# Fitting a nanobody to an NlpE-like protein

The site on this NlpE-like protein from Pontibacter poses a problem of mixed chemistry. Acidic side chains and lysines lie among hydrophobic residues, across a helical stretch, loops and a strand. A binder must cover the nonpolar surface while leaving polar groups with partners or access to water.

Target sequence: MKNLLYTTILILMSTLAFSGCQNNADSNEETAEATLIWSGEYMVDGCGFEVEIDGKRFKPENENEIDAAFKVEGELPVIITYEKLGRQLDIRCGLSTQSRAMDAIRIITVKKRT

Starting nanobody (VHH): QVQLVESGGGLVQAGDSLTLSCAASGRIDSNYVMGWFRQHPGKEREFVASIYVANGSTYYADSVKGRFTISRDDVKNMVYLQMNSLKPEDTAVYYCAAISLDLGYLVGTKWDYWGQGTQVTVSS

Predicted complex (target, then binder):
Amino acid sequence: MKNLLYTTILILMSTLAFSGCQNNADSNEETAEATLIWSGEYMVDGCGFEVEIDGKRFKPENENEIDAAFKVEGELPVIITYEKLGRQLDIRCGLSTQSRAMDAIRIITVKKRT
Amino acid sequence: QVQLVESGGGLVQAGDSLTLSCAASGRIDSNYVMGWFRQHPGKEREFVASIYVANGSTYYADSVKGRFTISRDDVKNMVYLQMNSLKPEDTAVYYCAAISLDLGYLVGTKWDYWGQGTQVTVSS
């Protein structure tokens, strides 16, 4: 009886933990170490926010929702949760007429890596 | 837990200068961004300025660039907003705020910690 009770408790605790993780990832969300890059406002020849994941640059389609707190000089090492959108965005910056087509993502959460 | 207390608000005339202070208590480490927001009568809070504790990087709303300066005294754990060339449209309640970048930020949410606010009134 005591061993059966322990087995039941362990199974329940394991399923509750996995259920919590599943709820956080029930969409096309991915989690990665990344670099968040703020290169300035478009109006002053900046290129806004970009994200580098595994050596590849991505454009956040929701960059206007990224808080001003992340508009810091330098590259910010982060952990992000995001969705790949399966399309490119071509958002030109500065006076350039050259294409800047990048694969698009939607950022859901961001935190600084320590 | 972080607590923030603003001071230095008041009534001034257009063209005057005013310095706001924010005393922070609790643990403020290099993962924090501290900043100022303001709320005009009948409107939502708007961002004014921020400073990144780790490297002192600052960012300003367009409406205050060149007139306002944010700074920090890390020994005293104080944040300041130097407001120069004040205009009647700067009349608002000013809030000190802080956010820790390493605690996970859901895009589109508000900052973690807020002061009670201090009134600035600029008469023409």

Numbering is sequential along each chain, not by an antibody scheme. Structures and outcomes are computed rather than measured, with each effect judged by comparing modelled interfaces. Each trial mutates the baseline, the best nanobody so far.

## Trial 1: L103I and T109S

Together, L103I and T109S in CDR3 increase predicted affinity. Both positions are peripheral. Ile103 grazes target Val110 as well as Lys111, which leucine already brushed, and Ser109 stays lightly against target Asp67. Elsewhere, binder Tyr52 gains a hydrogen bond to target Lys112, while binder Asp102 loosens from target Thr114. The benefit may be indirect, and neither mutation can be credited alone. Both enter the baseline.

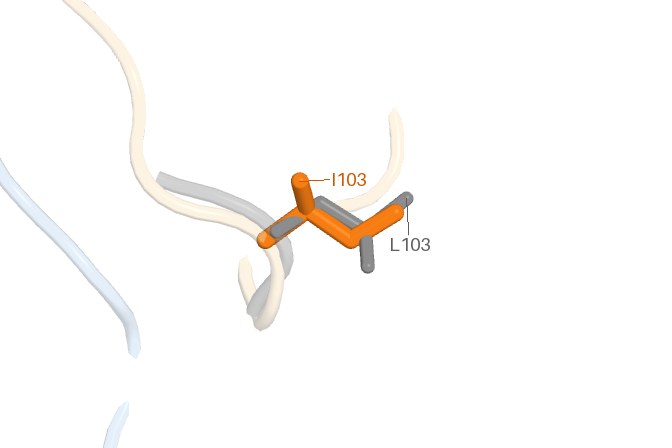
L103I, with the old side chain gray and the new one orange; target residues, blue in the close-ups, are too distant to appear here. Only one of the repeated predictions is pictured each time, with dashes for its possible hydrogen bonds; some don't hold up in repeat predictions, and the text doesn't count them.

## Trial 2: W111I

W111I brings a large predicted loss. In the baseline, CDR3's Trp111 rests against target Asp67 and Ala69 and hydrogen-bonds to the aspartate. The variant cannot be placed reliably on the target. Isoleucine is hydrophobic but lacks the broad ring and its NH donor, which probably both matter.

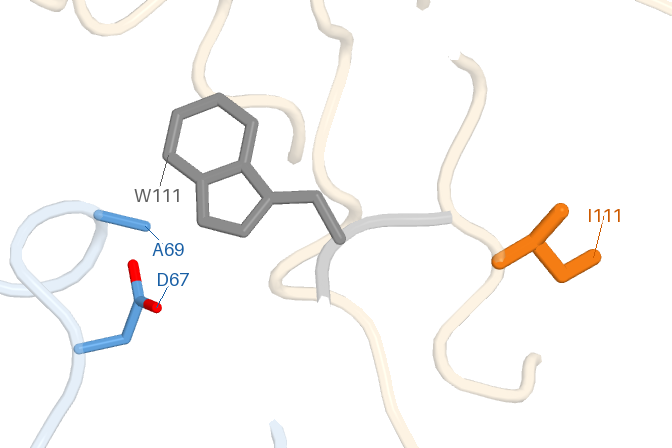
W111I laid onto the baseline pose, with target Asp67 and Ala69.

## Trial 3: Y105L and L106Y

The CDR3 pair Y105L and L106Y ranks far worse. Leu105 keeps tyrosine's contact with target Phe70 and its backbone hydrogen bond to Val110, but loses Asp67. Tyr106 covers target Thr109 in addition to Ile108. Other contacts appear, yet binder Tyr52 loses its bond to target Lys112, and binder Val107 its packing against target Ile108. Losing the ring at 105 is one plausible cause.

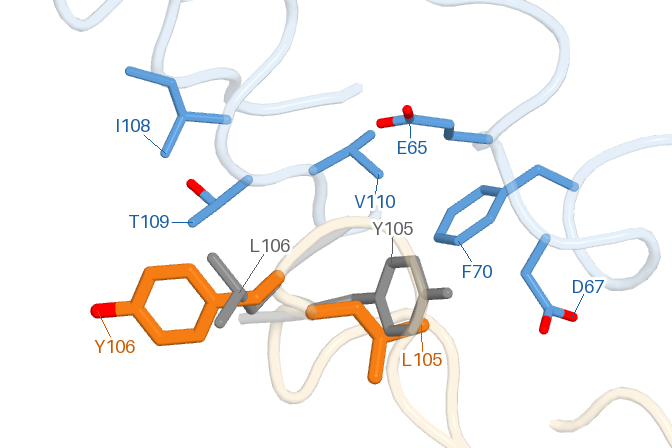
Y105L and L106Y, with target Glu65, Asp67, Phe70, Ile108, Thr109 and Val110.

## Trial 4: L106V

L106V is expected to help. Leucine sat against target Ile108, whereas the shorter valine only skims Ile108 and Thr109, so contacts do not explain the gain. Valine favors extended backbones and might steady this part of CDR3 along the target strand. The baseline now carries L103I, L106V and T109S.

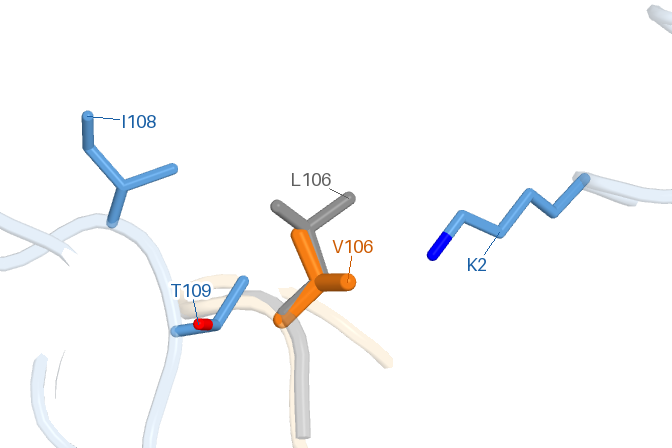
L106V, with target Lys2, Ile108 and Thr109.

## Trial 5: S57P and V107D

With S57P in CDR2 and V107D in CDR3, predicted affinity is much lower, and no dependable binding mode emerges. Ser57 lay against target Val72 and Glu73, bonding to the latter's backbone. Val107 contacted target Glu65, Ile107 and Ile108, pairing backbones with Ile108. Proline removes a hydroxyl, while aspartate would put negative charge beside isoleucines and a glutamate. Either could be responsible.

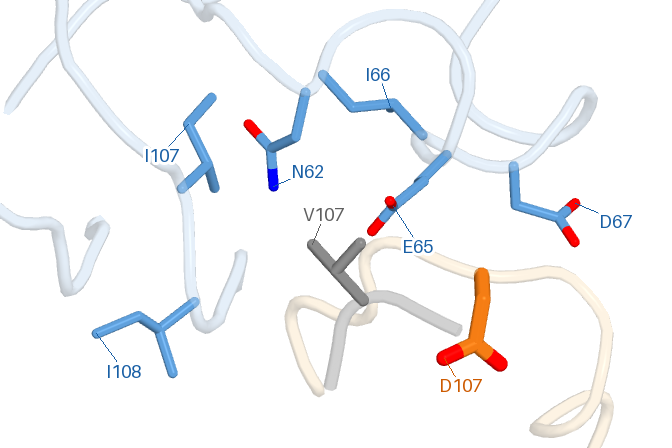
V107D laid onto the baseline pose, with target Asn62, Glu65, Ile66, Asp67, Ile107 and Ile108.

## Trial 6: S57G

Predicted affinity decreases with S57G. Glycine keeps none of serine's steady contacts with target Val72 and Glu73. Binder Asn55 also loses its hydrogen bond to the Glu73 backbone, and binder Tyr59 its packing against target Glu41. The serine therefore seems to help position its CDR2 neighbors.

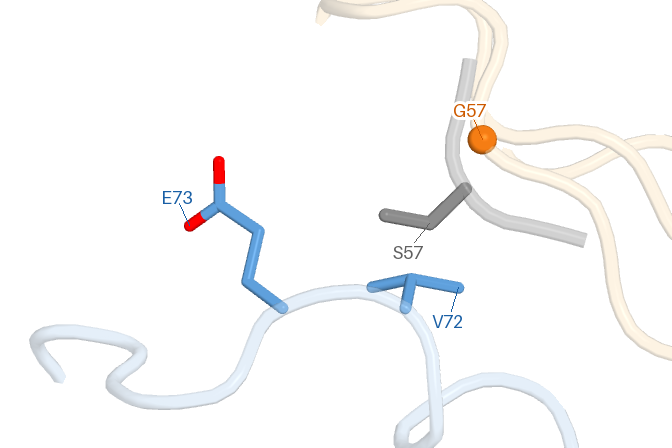
S57G, with target Val72 and Glu73.

## Trial 7: W111K

W111K ranks far worse, and its position on the target is uncertain. Lysine could in principle form a salt bridge with target Asp67, but a flexible chain is probably a poor substitute for a flat ring spanning Asp67 and Ala69.

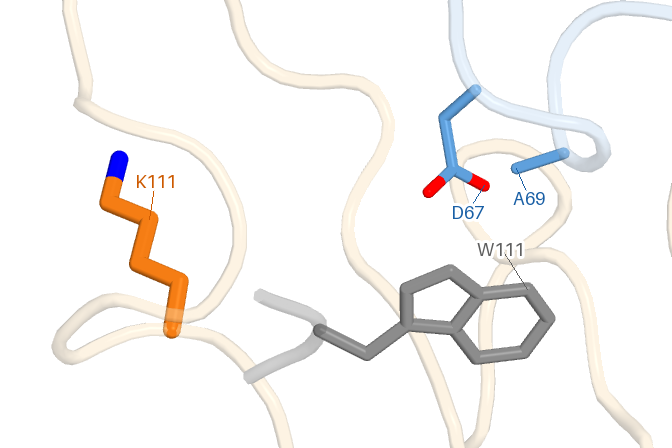
W111K laid onto the baseline pose, with target Asp67 and Ala69.

## Trial 8: D102E and S109G

Combining D102E and S109G in CDR3 is expected to hurt. Asp102 only brushed target Lys111, Lys112 and Thr114, and the longer glutamate settles against Thr114. Gly109, like serine, grazes target Asp67. These contacts offer no clear explanation, though glycine may make the loop more flexible.

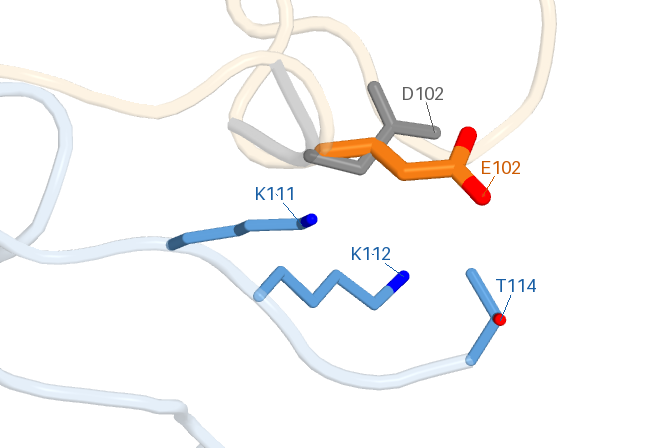
D102E, with target Lys111, Lys112 and Thr114.

## Trial 9: G104E and Y105F

G104E with Y105F leaves predicted affinity about the same. Gly104 had only glancing contact with the target strand, whereas glutamate lies against target Thr109 and Lys111 and hydrogen-bonds to the threonine. Phe105 preserves tyrosine's contacts with target Asp67, Phe70 and Val110. The hydroxyl thus looks dispensable, although the two mutations could offset each other. Neither is carried forward.

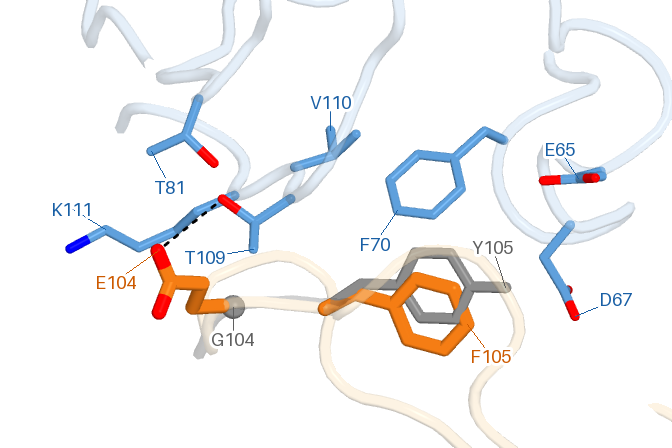
G104E and Y105F, with target Glu65, Asp67, Phe70, Thr81, Thr109, Val110 and Lys111.

## Trial 10: G104R

G104R ranks about level with the baseline. Arginine reaches target Thr109, where glycine merely skimmed Val110 and Lys111. Since either charge can be accommodated here, the position is probably exposed to water, with extra contact worth little. Glycine stays.

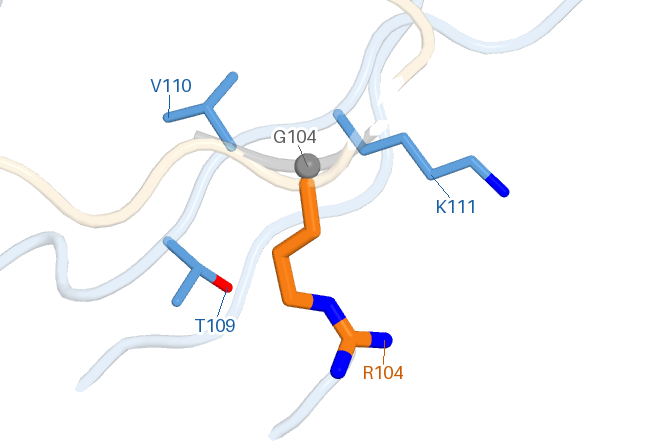
G104R, with target Thr109, Val110 and Lys111.

## Trial 11: Y59K

Predicted affinity drops sharply with Y59K in CDR2, and the modelled complex becomes unreliable. Tyr59 hydrogen-bonded to target Glu41 and Lys71 while lying against both and Ala68. Lysine might suit the glutamate, but it would bring like charge near Lys71 and remove the aromatic surface.

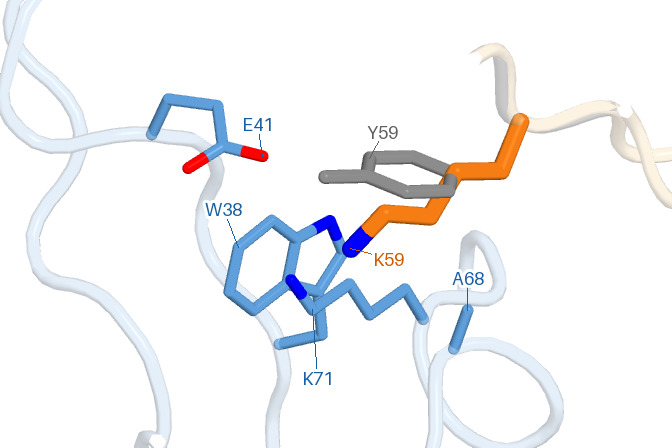
Y59K laid onto the baseline pose, with target Trp38, Glu41, Ala68 and Lys71.

## Trial 12: L101W and G104S

A large predicted loss follows L101W and G104S in CDR3, with no trustworthy placement on the target. Leu101 nestled against target Phe70 and Lys112 and paired backbones with the lysine, while Gly104 made little contact. As position 104 accepts larger residues than serine, crowding by tryptophan is the likelier cause, though it is not tested alone.

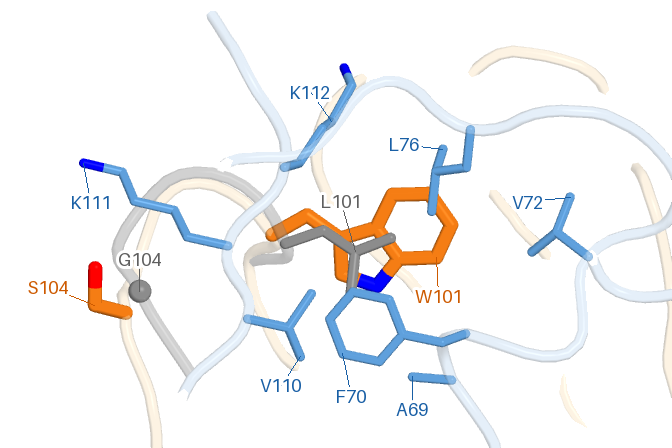
L101W and G104S, with target Ala69, Phe70, Val72, Leu76, Val110, Lys111 and Lys112.

## Trial 13: W111D

W111D is expected to hurt badly, and again the binding mode is unresolved. Aspartate would offer target Asp67 a like charge in place of a hydrogen-bond donor, and cover little of Ala69. Hydrophobic, positive and negative replacements all rank far worse, which points to a need for the indole itself.

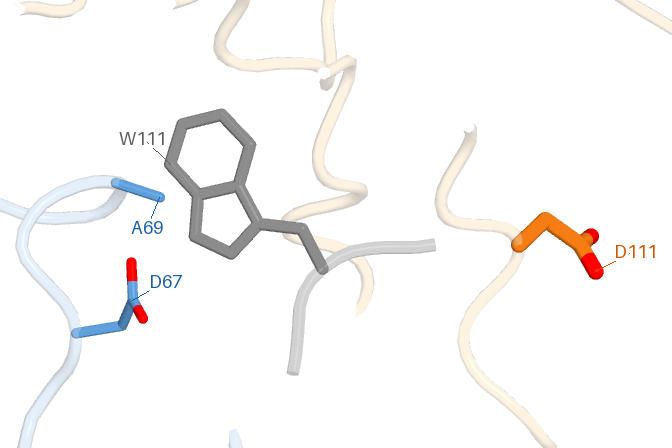
W111D laid onto the baseline pose, with target Asp67 and Ala69.

## Trial 14: Y105P

For Y105P, predicted affinity is far lower and the docking is uncertain. Proline lacks the aromatic ring that met target Asp67 and Phe70. It also has no backbone NH and restricts the chain's shape, so it probably disrupts the pairing with target Val110.

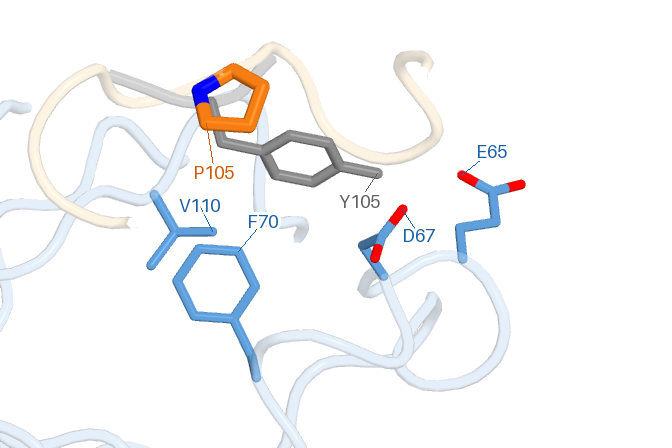
Y105P, with target Glu65, Asp67, Phe70 and Val110.

## Trial 15: Y52W and G104N

Y52W in CDR2, together with G104N, ranks much worse. Trp52 keeps target Val72, reaches Leu76 and bonds to the Ala69 backbone, but gives up tyrosine's hydrogen bond to Lys112. Binder Asn55 and Ser57 both lose their bonds to the target's Glu73 backbone. Asn104, like glycine, only brushes the strand, so the larger ring displacing CDR2 is the more plausible explanation.

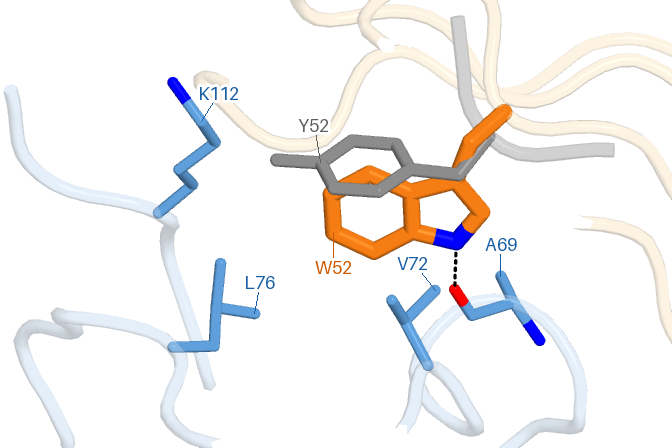
Y52W, with target Ala69, Val72, Leu76 and Lys112.

## Trial 16: N55D and L101K

N55D in CDR2 and L101K in CDR3 decrease predicted affinity greatly, leaving no credible arrangement of the complex. Asn55 bonded to the backbone of target Glu73, and aspartate would replace its amide with a charge near that acidic residue. Lys101 would put positive charge where leucine met target Phe70 and Lys112. Their effects cannot be separated.

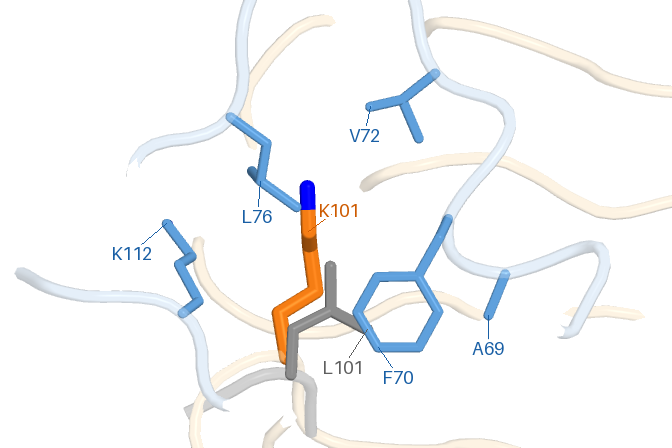
L101K laid onto the baseline pose, with target Ala69, Phe70, Val72, Leu76 and Lys112.

## The final design

The best design is the baseline from trial 4, carrying L103I, L106V and T109S. Its predicted affinity is much higher than the starting nanobody's, and its interface is modelled with confidence.

Final sequence: QVQLVESGGGLVQAGDSLTLSCAASGRIDSNYVMGWFRQHPGKEREFVASIYVANGSTYYADSVKGRFTISRDDVKNMVYLQMNSLKPEDTAVYYCAAISLDIGYVVGSKWDYWGQGTQVTVSS

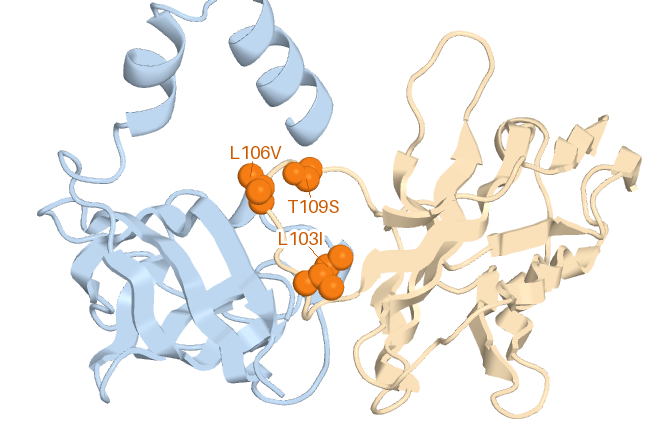
The final complex, with the target pale blue, the binder pale orange and side chains changed from the start shown as orange spheres.

## What this target wants

The predictions favor a CDR3 whose Leu101, Tyr105 and Val107 pair backbones with target Lys112, Val110 and Ile108. They point to moderately sized hydrophobic side chains at binder positions 101 and 107 and an aromatic ring at 105, although much of that evidence comes from paired mutations. Single mutations make the firmest case for binder Trp111 over target Asp67 and Ala69, Tyr59 between target Glu41 and Lys71, and Ser57 beside target Glu73. Binder Tyr52 and Asn55 add hydrogen bonds that appear worth keeping.

The predicted gains come from conservative changes at the margins, at binder positions 103, 106 and 109, while position 104 looks permissive. The models argue against charges at the anchoring positions, proline in the paired backbone, and extra bulk at 52 or 101.